# Shaping a minibinder against tetraacyldisaccharide 4'-kinase

A tryptophan, the only one in the target sequence, stood on a short helix beside a patch of aliphatic side chains with a few charged neighbours. The target was tetraacyldisaccharide 4'-kinase from Micrococcales, possibly a single domain of it, and the binder was an 82-residue minibinder. All structures and binding changes here were computed by a model, not measured.

Target sequence: MNDVIEPWLREILRCPIGKHELADGTAPDGSAELQCTQDCEGPGQRRGYPIQDGIPVLLGDQARVFTV

Starting binder: SNSGPSAAALRLLREMERKFAEKRPELEEKARRGSARAALGLELARAFIDSIAAAVEANFFPDRFVDRALDFHERILLALLQ

A model of the two together, with the target as the first chain:
Amino acid sequence: MNDVIEPWLREILRCPIGKHELADGTAPDGSAELQCTQDCEGPGQRRGYPIQDGIPVLLGDQARVFTV
Amino acid sequence: SNSGPSAAALRLLREMERKFAEKRPELEEKARRGSARAALGLELARAFIDSIAAAVEANFFPDRFVDRALDFHERILLALLQ
């Protein structure tokens, strides 16, 4: 699967909402994501942004929202 | 200033905006005609430019990524047009 983004891109990308760093993670279905490293729009609320063909989908309304 | 964004980084941002502006009317027309791919492309291109701008403004700037960022931006625009 080519769902992994290139390392240089990982170094520079930030959450489009909170502007914090993102980290590699996985969705409950096992798919790769870039996940918030800080609360995003609420206490304990994080977003997981999908990666499609090496392109991070950094769109808040298409992100998986989860609680930590 | 050597403590701020390099001239190359600032040129990168201007070039990314210029390339987006060139493709935007076609993407907008396709989106109006129901293309989900074109609608996504408009959003992704804006999000990518904004993400790069945030990195440049944070005074983090590896000049070695300028060409890669331009190439990736172009690939996004072209892939989402067709």

The binder's third helix lay against that tryptophan, target Trp8, while its second helix reached from target Ile12 and Arg14 across to Val57, Leu58 and Leu59. Each candidate was compared with the parent sequence, meaning the best design up to that point.

## 1. Glu43Tyr/Ser51Trp

This pair of substitutions in helix 2 was expected to hurt binding. In the parent sequence, Glu43 rested on target Leu59 near the like-charged Asp61, and Ser51 hydrogen-bonded to the backbone of target Arg14. The candidate could not be placed reliably. The rings may have been too bulky, but neither could be blamed separately.

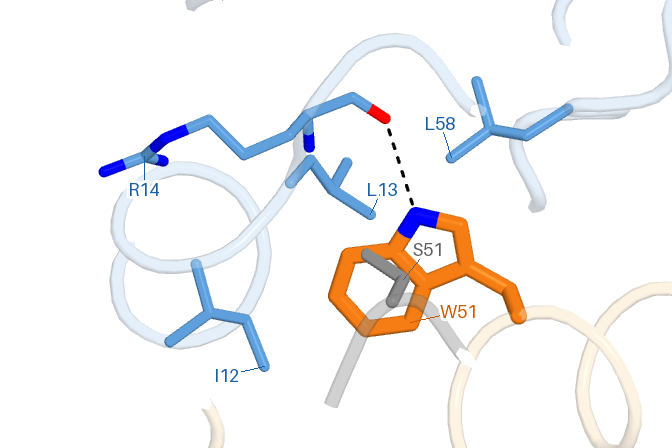
Ser51Trp beside target Ile12, Leu13, Arg14 and Leu58, with the old side chain gray, the new one orange and the target residues blue. These views use one predicted model apiece and draw its polar contacts as dashes; only those that persist from model to model count as bonds in the text.

## 2. Arg64Asn/Arg68Gln

Replacing these helix 3 arginines with amides left predicted binding about the same, so the parent sequence stayed. Binder Arg64 had formed a salt bridge with target Glu11, whereas Asn64 found no lasting partner. Gln68 lay against target Trp8 as Arg68 had. The salt bridge therefore seemed dispensable in this setting.

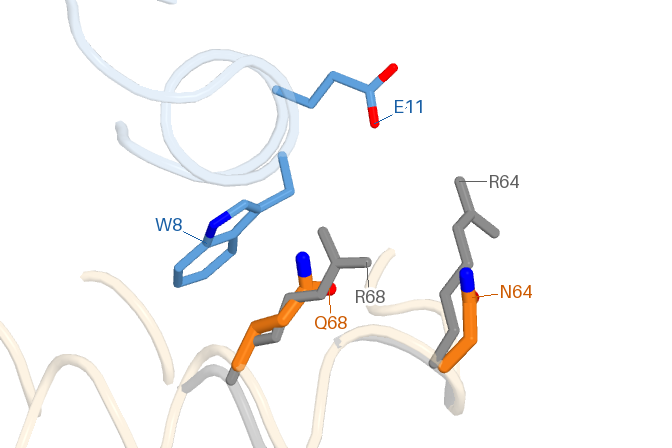
Arg64Asn and Arg68Gln with target Trp8 and Glu11.

## 3. Ser51Lys/Phe65Met

Binding was expected to suffer from Ser51Lys/Phe65Met. The candidate lacked both the serine that bonded to the target backbone and the helix 3 ring that touched target Trp8, Glu11 and Ile12. No dependable bound arrangement emerged, leaving it unclear which substitution mattered.

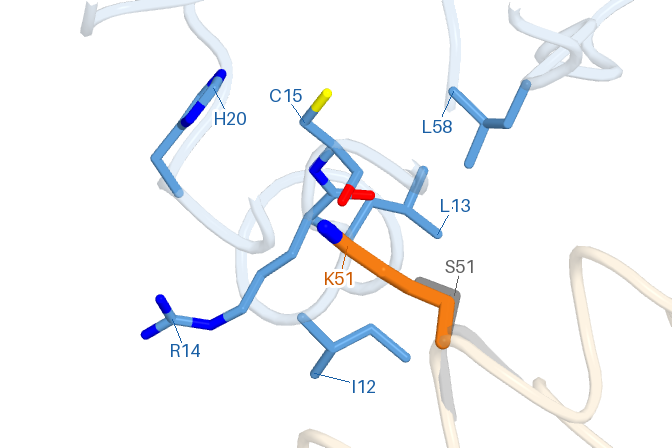
Ser51Lys, overlaid on the parent's pose, near target Ile12, Leu13, Arg14 and Leu58.

## 4. Phe72Met

Phe72Met, in helix 3, was expected neither to help nor to hurt, and was not kept. The binder's ring had contacted target Trp8, Leu9, Ile55 and Pro56, while methionine reached only Trp8. A flexible hydrophobic side chain against the tryptophan was apparently enough.

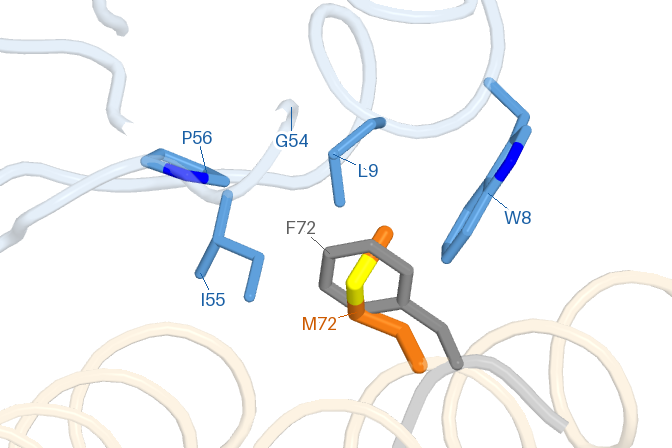
Phe72Met among target Trp8, Leu9, Ile55 and Pro56.

## 5. Glu43Trp

On its own, Glu43Trp was expected to hurt. It removed the binder's negative charge near target Asp61, but also replaced the side chain resting on Leu59, and the resulting complex was uncertain. Together with the earlier tyrosine candidate, this suggested that large rings suited this part of helix 2 poorly.

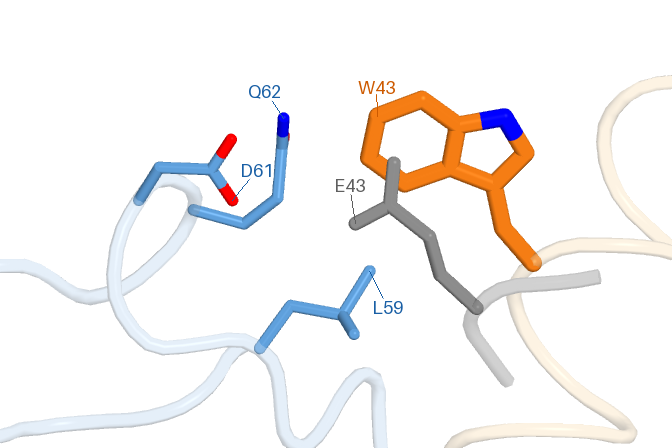
Glu43Trp beside target Leu59, Asp61 and Gln62.

## 6. Arg68Met/Ala69Lys

These helix 3 substitutions were expected to hurt badly. Binder Arg68 and Ala69 had both leaned on target Trp8, and the candidate had no trustworthy placement. Since position 68 had tolerated glutamine, a long, charged lysine in alanine's place was the likelier cause, although it was not tested alone.

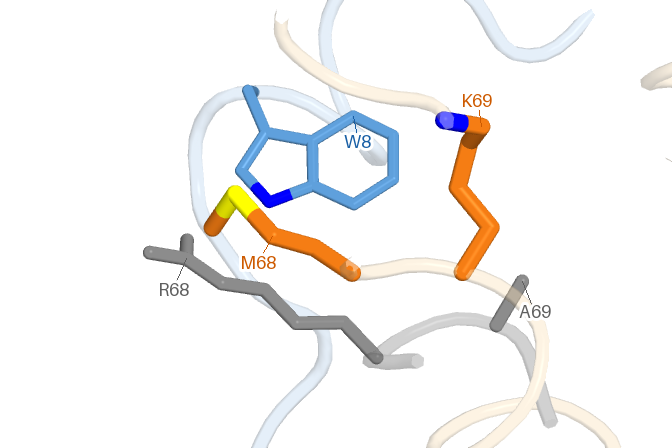
Arg68Met and Ala69Lys next to target Trp8.

## 7. Phe65His

Phe65His was expected to help, and this candidate became the parent sequence. The smaller, more polar ring in helix 3 stayed against target Trp8 but gave up Glu11 and Ile12. Elsewhere, binder Ala54 gained contact with target Lys19 and binder Ala55 with target Arg14, while binder Phe72 left target Ile55. The benefit may have come from a small resettling of the binder that brought helix 2 closer.

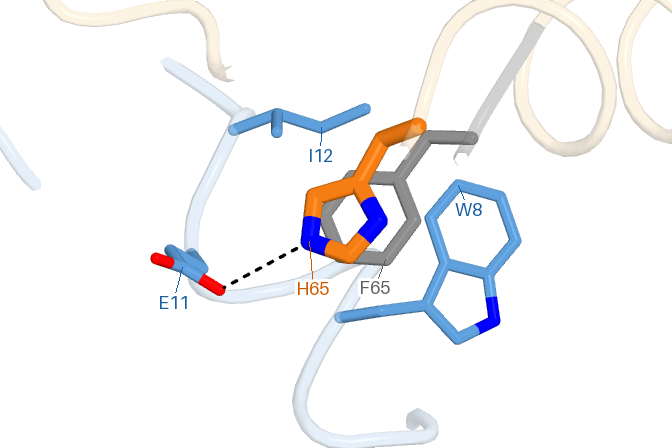
Phe65His with target Trp8, Glu11 and Ile12.

## 8. Leu44Tyr

In helix 2, Leu44Tyr was expected to hurt. Leucine had sat against target Val57 and Leu59. Tyrosine met Ile55, Pro56 and Val57 and hydrogen-bonded to the Pro56 backbone, but binder Ala47 lost touch with target Leu58. The new bond perhaps failed to repay the disturbed packing nearby.

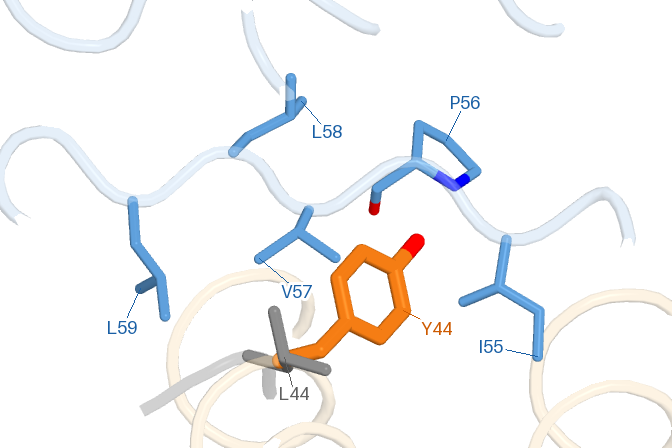
Leu44Tyr along the target segment from Ile55 to Leu59.

## 9. Ala47Val/Ala54Lys

Enlarging these helix 2 alanines was expected to hurt binding. Val47 kept target Leu58 and added Pro16, but Lys54 made no persistent contact where alanine had touched target Arg14 and Lys19. Binder Ala55 also parted from Arg14, though binder Phe72 regained target Ile55. Looser packing around Arg14 was a plausible cause, which could not be traced to either substitution alone.

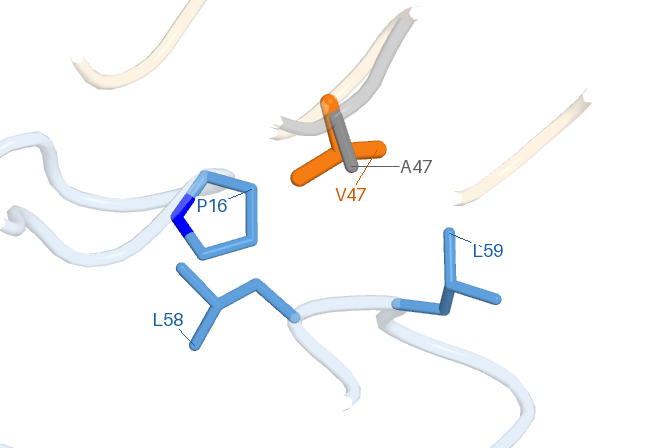
Ala47Val near target Pro16, Leu58 and Leu59.

## 10. Phe61Tyr

Weaker binding was expected from Phe61Tyr, in the loop between helices 2 and 3. Binder Phe61 had rested on target Ile12, a natural partner for a nonpolar ring. The added hydroxyl may have been hard to accommodate, but the complex was too uncertain to show why.

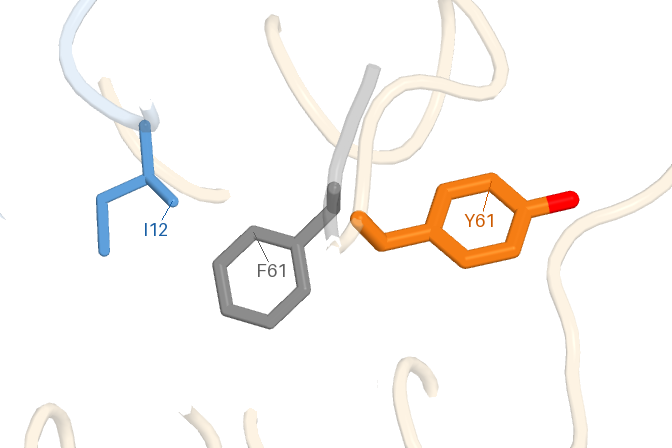
Phe61Tyr beside target Ile12.

## 11. Leu44Ile

Leu44Ile was expected to help greatly and was carried forward. Isoleucine retained target Val57 but no longer reached Leu59, and binder Ala55 lost its contact with target Arg14. These contacts did not explain the gain. Possibly a side chain of the same size, branched closer to the backbone, fitted Val57 more snugly.

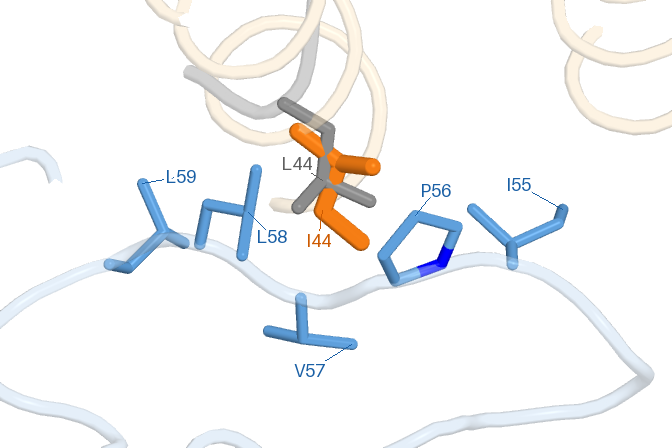
Leu44Ile with target Ile55, Pro56, Val57, Leu58 and Leu59.

## 12. Ile44Trp

At the same position, Ile44Trp was expected to hurt severely. Tryptophan kept target Val57, added Ile55 and hydrogen-bonded to the backbone of Pro56. As with tyrosine, extra contacts accompanied a poorer prediction, suggesting that this site favored a compact aliphatic shape over a large ring.

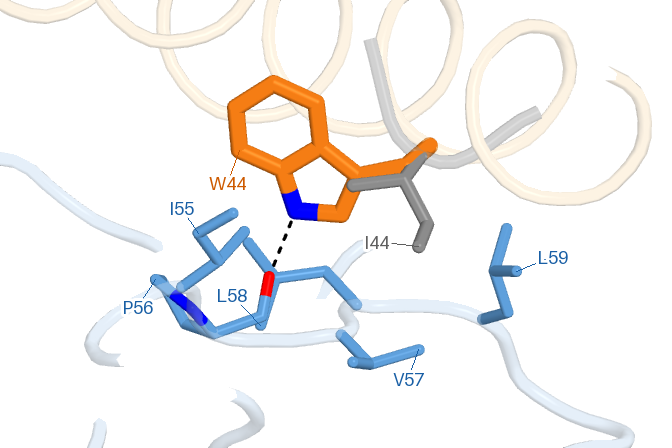
Ile44Trp facing target residues Ile55 through Leu59.

## 13. Phe60Glu/Ala69Thr

Together, Phe60Glu/Ala69Thr were expected to help, and both entered the parent sequence. In the binder's loop, Phe60 had lain against target Arg14, and glutamate now formed a salt bridge with it. In helix 3, Thr69 touched target Ile12 where alanine had touched Trp8. Binder Ala55 returned to Arg14, while target Glu11 gained a salt bridge from binder Arg64 and a hydrogen bond from His65. Better charge pairing probably contributed, but the credit belonged to the pair.

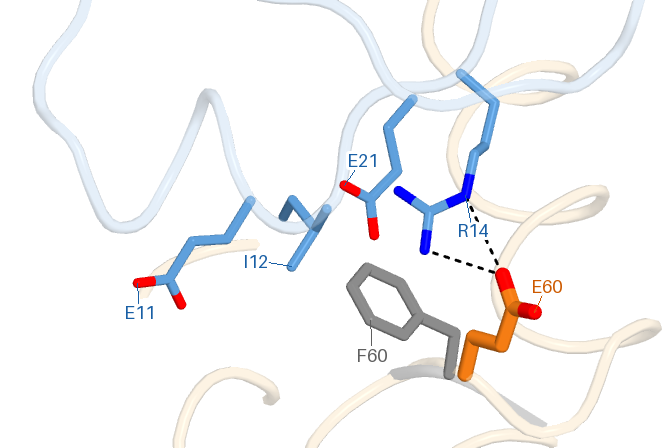
Phe60Glu near target Glu11, Ile12, Arg14 and Glu21.

## 14. Ala55Asn/Glu60Asp

The combination Ala55Asn/Glu60Asp was expected to hurt. Asn55, in helix 2, preserved alanine's contact with target Arg14 and added hydrogen bonds to that residue and to the Ile12 backbone. Asp60 maintained the salt bridge. Nothing in these contacts accounted for the loss, though stripping water from an amide or shortening the acid's reach might have carried a cost.

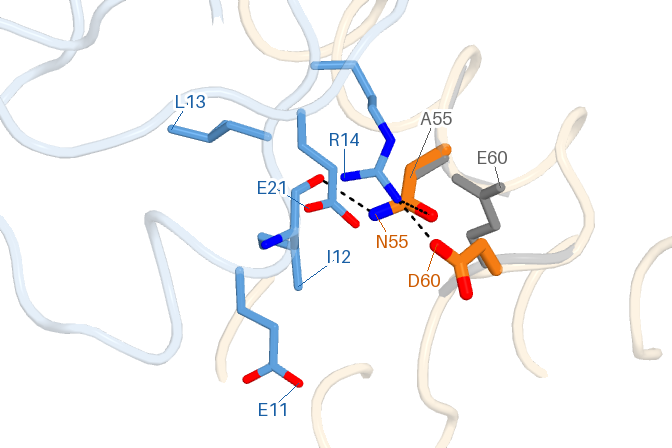
Ala55Asn and Glu60Asp with target Glu11 through Arg14 and Glu21.

## 15. Ile76Leu/Ala79His

Near the end of helix 3, Ile76Leu/Ala79His was expected to help, and the pair was retained. Leu76 lay against target Ile55 as isoleucine had. Ala79 had only grazed Ile55, whereas His79 settled against it and Asp53, hydrogen-bonding to the latter. Binder His65 lost its bond to target Glu11. Histidine's longer reach offered a likely explanation, although leucine may also have contributed.

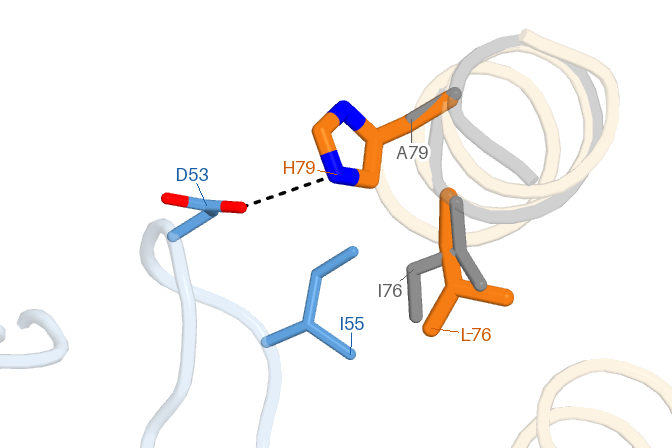
Ile76Leu and Ala79His beside target Asp53 and Ile55.

## 16. Ser51Trp

Tested alone, Ser51Trp was expected to hurt substantially. Tryptophan pressed against target Leu13 and Arg14 without serine's backbone hydrogen bond. Binder Ile44 gained target Leu59, but binder Ala47 lost target Leu58, and binder Phe48 lost target Leu9 and Pro56. The bulky ring seemed to have pried part of helix 2 away, in keeping with the poor showing of earlier candidates that enlarged position 51.

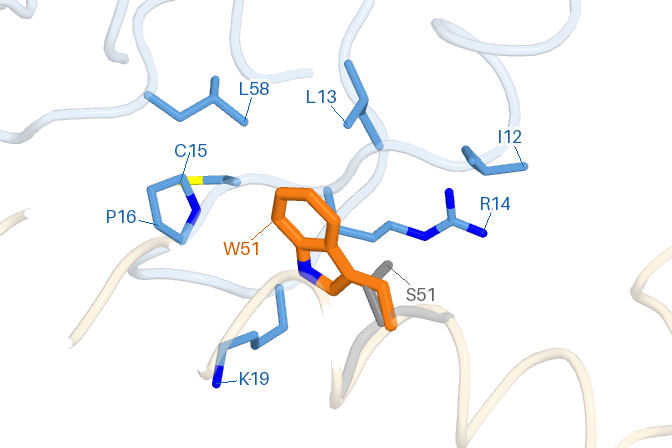
Ser51Trp, with the parent overlaid on the new pose, near target Leu13, Arg14, Pro16 and Leu58.

## The resulting design

Candidate 15 was the best overall, carrying Leu44Ile/Phe60Glu/Phe65His/Ala69Thr/Ile76Leu/Ala79His. It was expected to bind far better than the starting design, and its interface was predicted with confidence.

Final binder: SNSGPSAAALRLLREMERKFAEKRPELEEKARRGSARAALGLEIARAFIDSIAAAVEANEFPDRHVDRTLDFHERLLLHLLQ

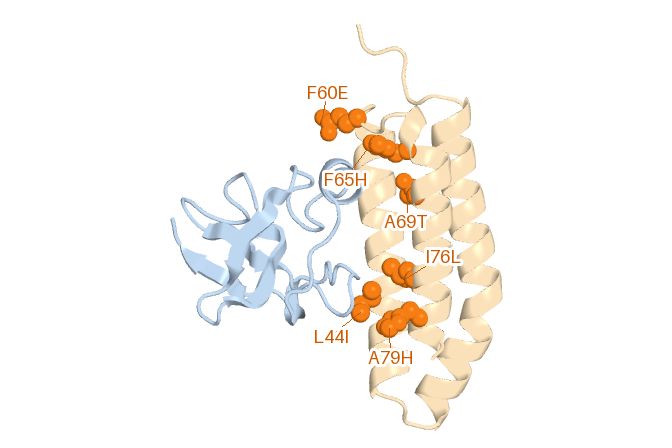
The whole final complex, with the target pale blue, the binder pale orange and the side chains that differ from the start as orange spheres.

## What the target favored

On binder helix 2, the predictions favored isoleucine at 44 against target Val57 and a small hydrogen-bonding serine at 51 against the Arg14 backbone. Between them, binder Ala47 and Phe48 covered hydrophobic surface, and alanines at 54 and 55 sat close to target Arg14. In the binder's loop, the preferred design had glutamate at 60 to pair with that arginine and phenylalanine at 61 against target Ile12.

On helix 3, the predictions favored histidine at 65 and accepted either phenylalanine or methionine at 72, all against target Trp8. Binder Thr69 on target Ile12, Leu76 on target Ile55 and His79 on target Asp53 were, like Glu60, supported only as parts of paired substitutions.

The predictions argued against large aromatics at binder positions 43, 44 and 51 and tyrosine at 61. Less directly, they disfavored lysine at 51, 54 or 69. Added hydrogen bonds did not reliably improve predicted binding, and side chains that fitted without disturbing their neighbours appeared the safer choice.